# Reading a minibinder interface on GTP cyclohydrolase

The binder covers a mostly helical surface of GTP cyclohydrolase from Sphingomonas, where valines, alanines, proline and tryptophan lie among charged and polar side chains. Every structure and binding outcome here is computed by a model, not measured.

Target sequence: MIRPATPLTLVLITYTDMDAIERLRPAHVEWIREAIDAGVMLLAGRRDDAAGGVLLFRGTPEHVRPVAESDPFVTGGGATIELVGFPANLAADALAGVLG

Starting binder, 80 residues: SALENALALFAFKSRIKHALRKNPDLTEEEGVKFLDTVISKMPGVPKSVADEAKAFAKRLIRAVKKAAAAGGPSPVDKFN

The predicted pose of the binder on its target:
């Protein structure tokens, strides 16, 4: 359960141009798949309010920001992002190996 | 650290893909120069990471040119 000091960054995506988002979504989905395959992103999901998405990255906001800003939704001008850094102080046992 | 290197490399790959979406005619020389600019803004990037990003860019640019010559779709979005 416990994995102290593992740095994580939550990225909140807010859509600002829905036409752009729909055009950019295929590239965004591939970017997510690649980030997960590269081991830098742990999960991604759409927000319940349909206003954006949520990404969870390994690393601190300082190191994650260049990655998050490279999201096709962001580079394509369809969304803004907010980063929240936090340590993985407590985690379910099933996640301990994944968190490193 | 290995994680910091993976994050940087992934960001560089994403940036060159974006550049190629905007300019499919980007040359290998132009791609390398673009990456030099991006890398110069990030302190502490190891040479090995920079070299790997540039090798990726050259491979991707060659693939884009090959697909264009064959009349096929751009490989940018799914390229590894």
């Amino acid at each position: 359960m416990i994995r102290p000091a593992t740095p994580l960054t939550l990225v909140l995506i807010t859509y600002t141009d829905m036409d752009a988002i729909e055009r950019l979504r295929p590239a965004h989905v591939e970017w997510i798949r690649e980030a997960i395959d590269a081991g830098v992103m742990l999960l991604a999901g759409r927000r319940d309010d349909a206003a954006g998405g949520v990404l969870l990255f390994r690393g601190t906001p300082e190191h994650v920001r260049p990655v998050a800003e490279s999201d096709p939704f962001v580079t394509g001008g369809g969304a803004t992002i907010e980063l929240v850094g936090f340590p993985a102080n407590l985690a379910a046992d099933a996640l301990a190996g994944v968190l490193g | 650290s290995a994680l910091e290197n993976a994050l940087a490399l992934f960001a560089f790959k994403s940036r060159i893909k974006h550049a190629l979406r905007k300019n499919p005619d980007l040359t290998e020389e132009e791609g390398v120069k673009f990456l030099d600019t991006v890398i110069s803004k990030m302190p502490g990037v190891p040479k090995s990471v920079a070299d790997e990003a540039k090798a990726f860019a050259k491979r991707l640019i060659r693939a884009v040119k090959k697909a264009a010559a064959a009349g096929g779709p751009s490989p940018v979005d799914k390229f590894n």

The binder's first helix supplies most contacts, helped by loop residues. Each candidate makes swaps in the parent, the best binder so far, and they carry forward only where stated.

## The first helix and the target's Trp31, Glu34 and Ser70

What follows from changing serine 14 to methionine and lysine 17 to glutamate?

Prediction: Predicted affinity is far lower. Met14 packs against the target's Trp31 and Ser70 without serine's hydrogen bonds, while Glu17 replaces a salt bridge to target Glu34 with a like charge. The binder shifts and its His18 leaves target Thr75. Either swap could be responsible.

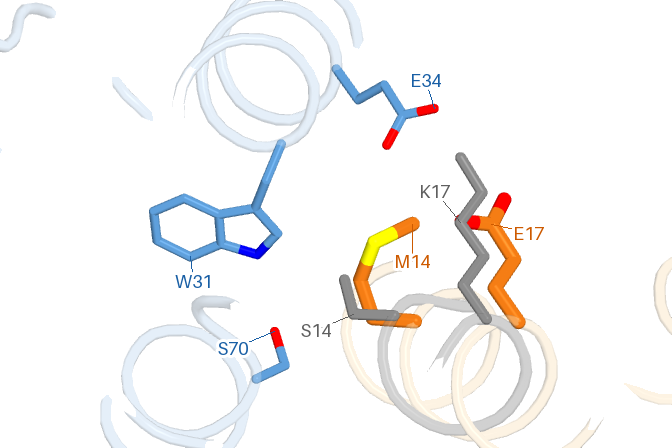
Serine 14 to methionine and lysine 17 to glutamate, with old side chains gray, new ones orange, and target Trp31, Glu34 and Ser70 blue. Dashes in these pictures mark polar contacts in a single prediction; the text counts only contacts that most of the models share.

How about arginine 15 to glutamine with isoleucine 61 to valine?

Prediction: The pair is predicted to improve binding and carries forward. Arg15 only grazes target Ser70, whereas the shorter, neutral Gln15 rests against it. Position 61, in the third helix, has no lasting target contact either way, though its contribution cannot be excluded.

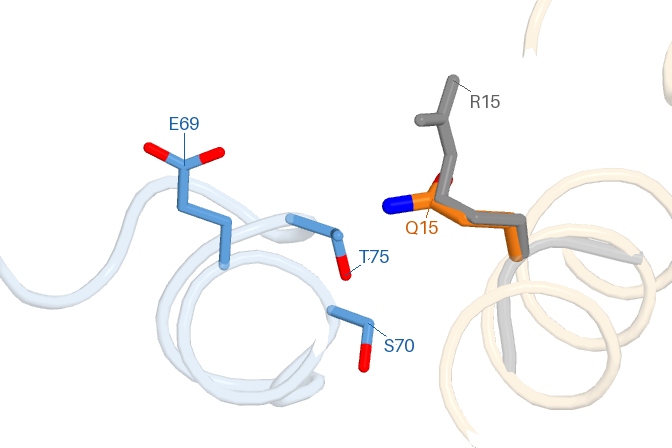
Arginine 15 to glutamine, beside target Glu69, Ser70 and Thr75.

What do lysine 17 to arginine and histidine 18 to leucine do together?

Prediction: Predicted binding is weaker. Arg17 keeps the salt bridge to target Glu34, but Leu18 touches target Thr75 without histidine's hydrogen bond, a plausible cost. Binder Ser14 also loses its bond to target Trp31, and binder Gln15 and Met42 lose packing.

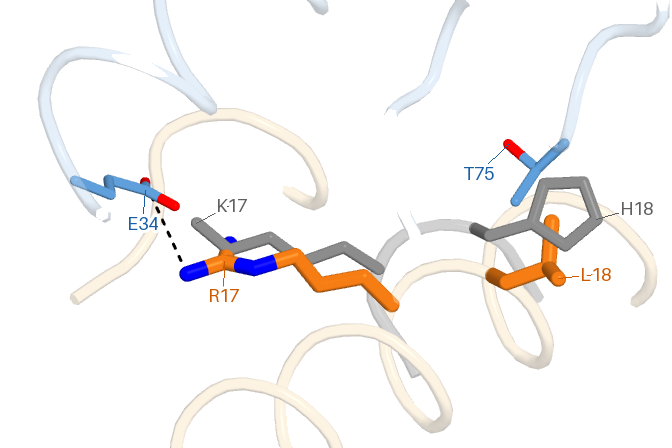
Lysine 17 to arginine and histidine 18 to leucine, with target Glu34 and Thr75.

## The patch around the target's Val40 and Val67

How does phenylalanine 10 to tyrosine fare alongside serine 14 to alanine?

Prediction: This candidate is far inferior by the score. Tyr10 preserves the ring's packing and adds hydrogen bonds to target Trp31, while Ala14 gives up serine's bond to that residue. Losing one hydroxyl, or burying another, may be costly.

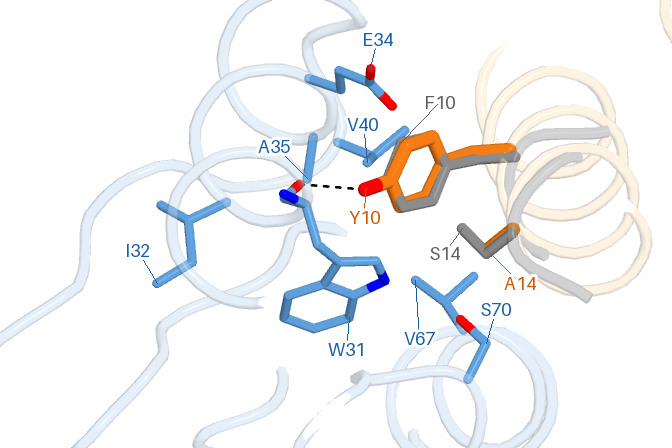
Phenylalanine 10 to tyrosine and serine 14 to alanine, among target Trp31, Glu34, Val67 and Ser70.

What about leucine 7 to phenylalanine with phenylalanine 10 to leucine?

Prediction: The exchange is predicted to diminish binding greatly. Phe7 keeps leucine's target neighbours, Val40, His63, Val64 and Val67. However, Leu10 no longer reaches target Trp31, and binder Ser14 loses its bond there, suggesting that the ring's location matters.

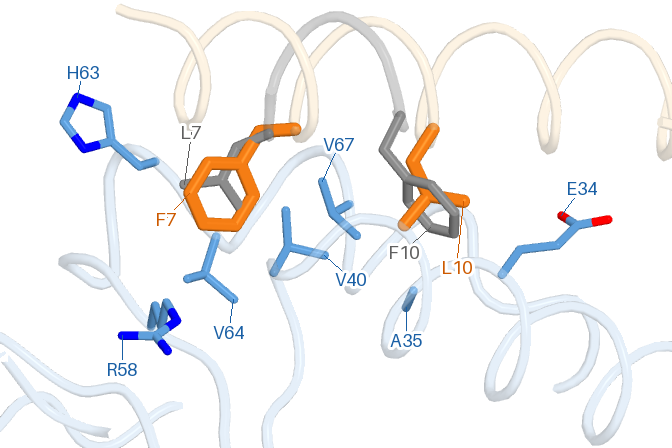
Leucine 7 to phenylalanine and phenylalanine 10 to leucine, against target Ala35, Val40, His63 and Val67.

What comes of leucine 3 to tyrosine and leucine 7 to threonine?

Prediction: Predicted affinity is much lower. In the parent, Leu3 lies against target Arg58 and Leu7 covers the valine patch. The model cannot place this candidate reliably, so no new contacts explain the result.

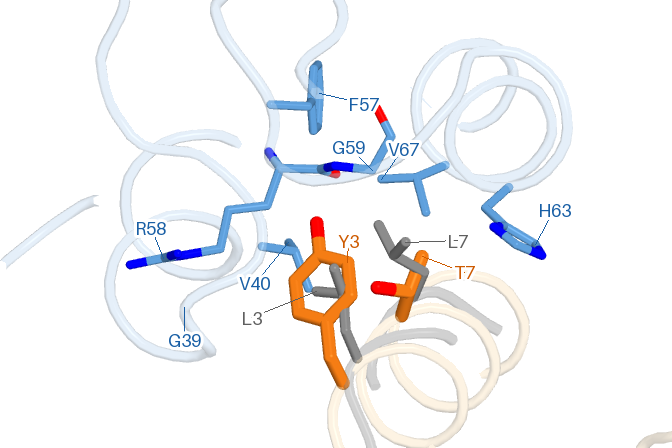
Leucine 3 to tyrosine and leucine 7 to threonine, near target Val40, Arg58, His63 and Val67.

And phenylalanine 10 to leucine with lysine 17 to leucine?

Prediction: These swaps are predicted to impair binding. Leu10 again misses target Trp31, and uncharged Leu17 cannot pair with target Glu34. Binder Lys13 takes up that salt bridge, apparently without making up for the losses.

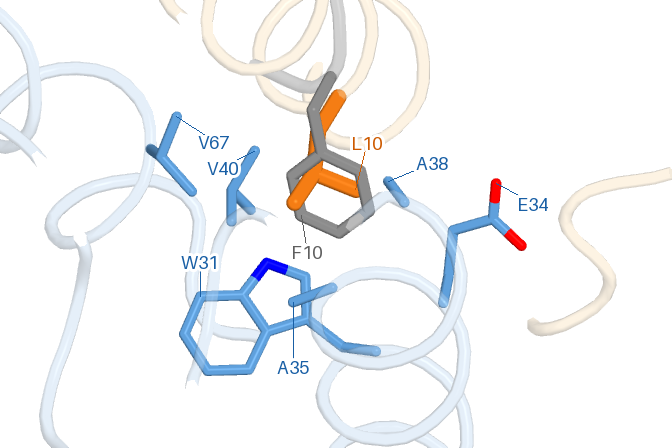
Phenylalanine 10 to leucine, among target Trp31, Glu34, Ala35 and Val67.

Where do leucine 7 to glutamine and lysine 22 to valine lead?

Prediction: Predicted binding is stronger, and this candidate becomes the parent. Gln7 gives up target His63 and Val64 but still touches Val40 and Val67, and its amide hydrogen bonds to the target's Arg58 backbone. Binder Phe10 gains contact with Val40 too. Position 22, later in the helix, has no stable target contact before or after, making glutamine the likelier, though unproven, cause.

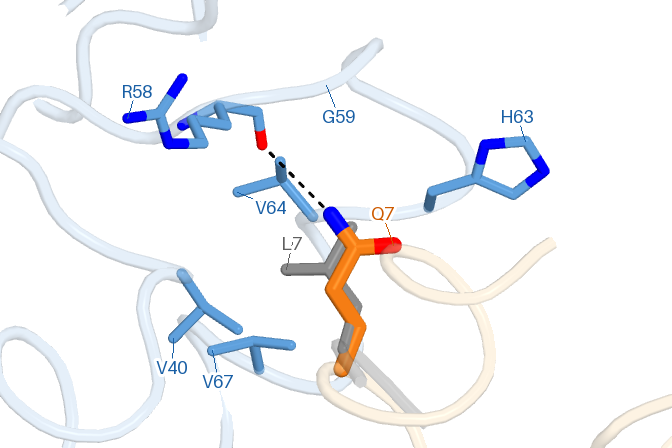
Leucine 7 to glutamine, with target Val40, Arg58, His63 and Val67.

What does alanine 6 to phenylalanine do alone?

Prediction: Predicted affinity is far lower. Like alanine, the ring merely brushes target Ala38 and Val40. Binder Glu4 gains a hydrogen bond to target His63, but binder Phe10 and Gln15 lose packing against target Val40 and Ser70, respectively. The added bulk may disturb how the helix sits.

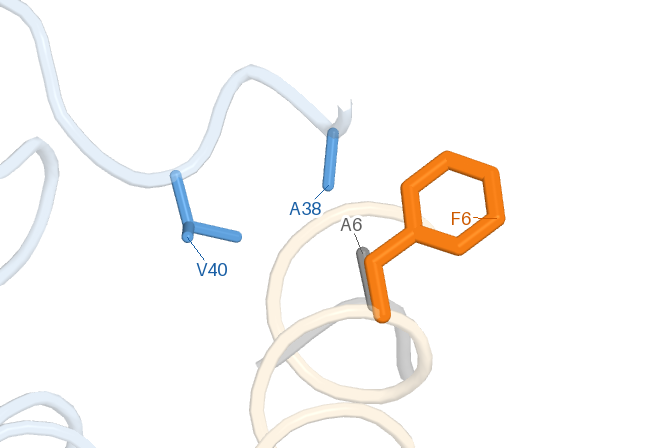
Alanine 6 to phenylalanine, beside target Ala38 and Val40.

## The binder's tail and the middle of its first helix

How does phenylalanine 79 to asparagine, in the tail loop, compare?

Prediction: It is inferior by the score. Phe79 only skims target Glu34, and Asn79 only skims target Pro26. Binder Asp77 loses contact with target Ala27, as does binder Ser14 with target Ser70, so the effect may be indirect.

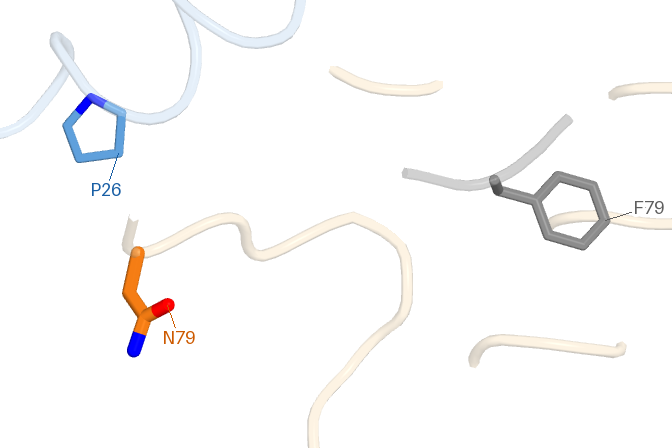
Phenylalanine 79 to asparagine near target Pro26, with the old binder overlaid on the new pose.

What happens with alanine 11 to serine and lysine 17 to histidine?

Prediction: Predicted binding is much weaker. Ser11 trades packing against target Pro66 for a hydrogen bond to its backbone. His17, shorter than lysine and mostly neutral, loses the salt bridge to target Glu34. Both changes may contribute.

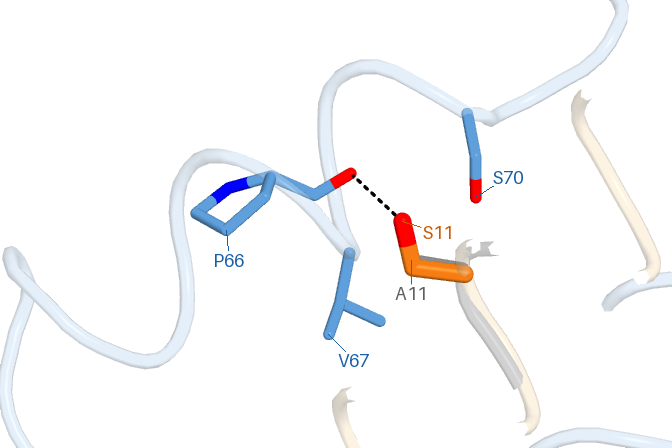
Alanine 11 to serine, beside target Pro66, Val67 and Ser70.

What about alanine 11 to valine?

Prediction: This swap is predicted to boost binding and joins the parent. Val11 touches target Pro66 and Val67 as alanine does, probably filling the nonpolar space more fully. The gain comes although binder Ser14 and Gln15 stop packing against target Ser70.

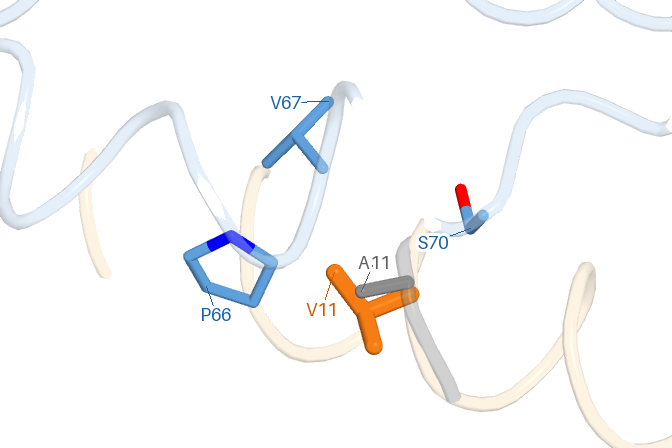
Alanine 11 to valine, beside target Pro66, Val67 and Ser70.

How do valine 11 to tryptophan and lysine 17 to phenylalanine fare?

Prediction: The pair is predicted to impair binding severely, and the binder's placement is uncertain. Tryptophan may be too large for valine's place against target Pro66 and Val67, and phenylalanine offers target Glu34 no charge.

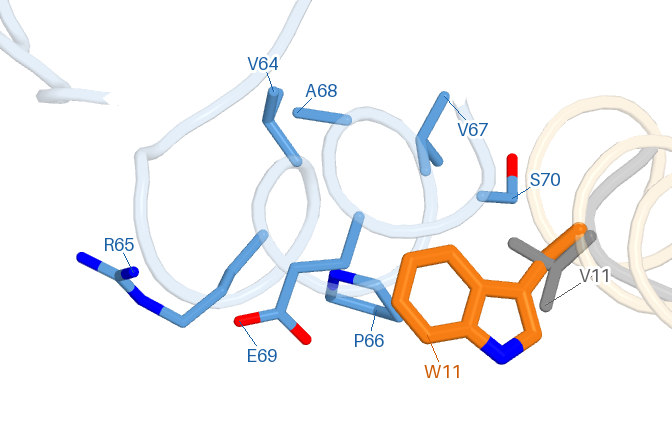
Valine 11 to tryptophan, overlaid on the parent's pose near target Pro66, Val67 and Ser70.

What results from histidine 18 to threonine with lysine 78 to histidine?

Prediction: Predicted affinity is lower. Thr18 maintains the packing against target Thr75, while His78, in the tail, stays against target Glu30 and adds a hydrogen bond. These contacts do not explain the decline.

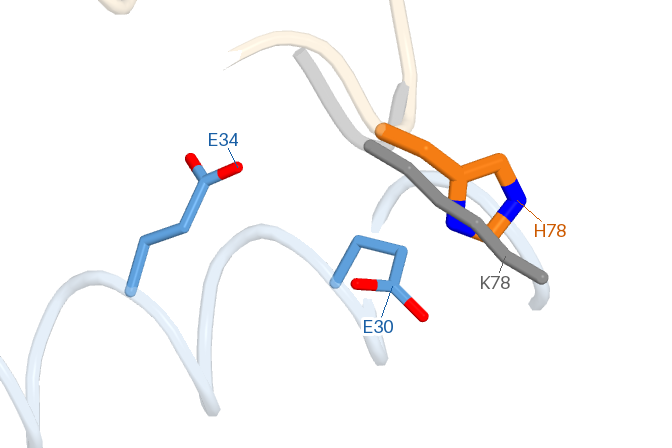
Lysine 78 to histidine, with target Glu30 and Glu34.

## The target's charged Arg58 and Glu34

What is the effect of leucine 3 to glutamate and lysine 17 to isoleucine?

Prediction: This candidate is far inferior by the score. Glu3 could in principle pair with target Arg58, where leucine rests, but no dependable pose emerges to show it. Ile17 removes the charge facing target Glu34, a possible cause.

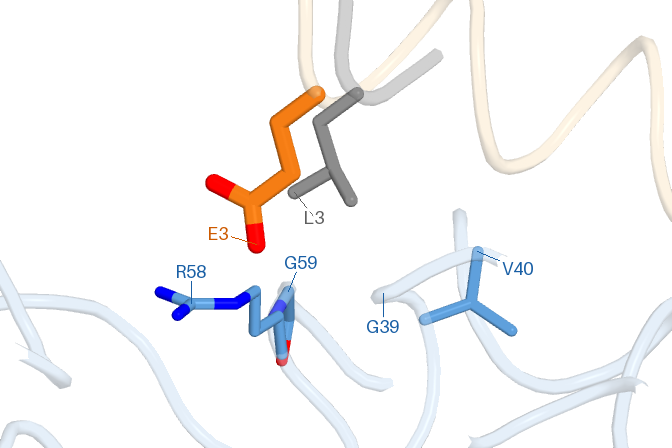
Leucine 3 to glutamate, near target Gly39, Val40, Arg58 and Gly59.

What does lysine 17 to arginine do alone?

Prediction: Predicted binding is essentially unchanged, so the parent keeps lysine. Both side chains form the salt bridge to target Glu34. This points to Leu18 as the liability in the earlier arginine candidate, although the parents differ.

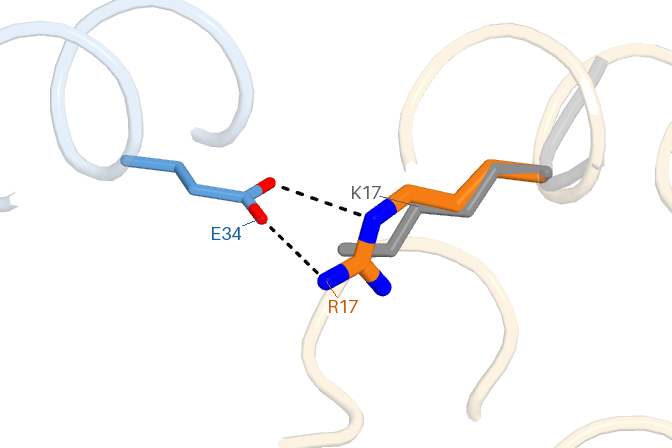
Lysine 17 to arginine, facing target Glu34.

## The whole interface

The best design is far superior to the start by the score, and its interface is modelled with confidence. It carries leucine 7 to glutamine, alanine 11 to valine, arginine 15 to glutamine, lysine 22 to valine and isoleucine 61 to valine.

Final binder: SALENAQALFVFKSQIKHALRVNPDLTEEEGVKFLDTVISKMPGVPKSVADEAKAFAKRLVRAVKKAAAAGGPSPVDKFN

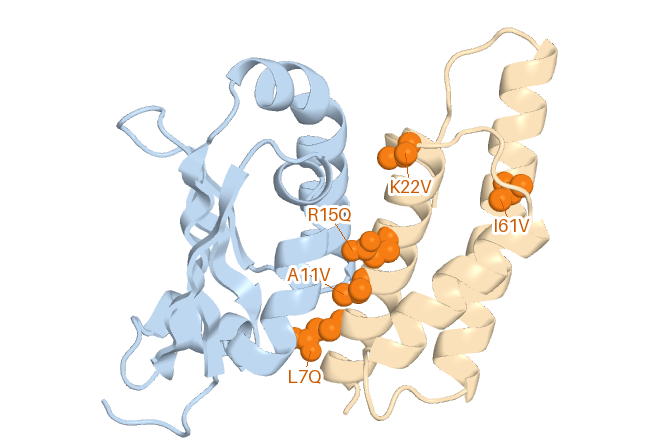
The final complex, with the target pale blue, the binder pale orange and side chains that differ from the start as orange spheres.

The predictions favor a binder helix with phenylalanine at 10 against target Trp31 and the valine patch, and a compact nonpolar valine at 11 against target Pro66 and Val67. Around these, they favor glutamine at 7 for the target's Arg58 backbone, serine at 14 for its Trp31, and lysine or arginine at 17 for its Glu34. Binder Leu3, His18 and the original tail appear worth keeping.

They disfavor a bulky ring at binder position 6 and asparagine at 79. With less certainty, because the swaps come in pairs, they also argue against tryptophan at 11, replacing Phe10 or Ser14, and removing the positive charge at 17.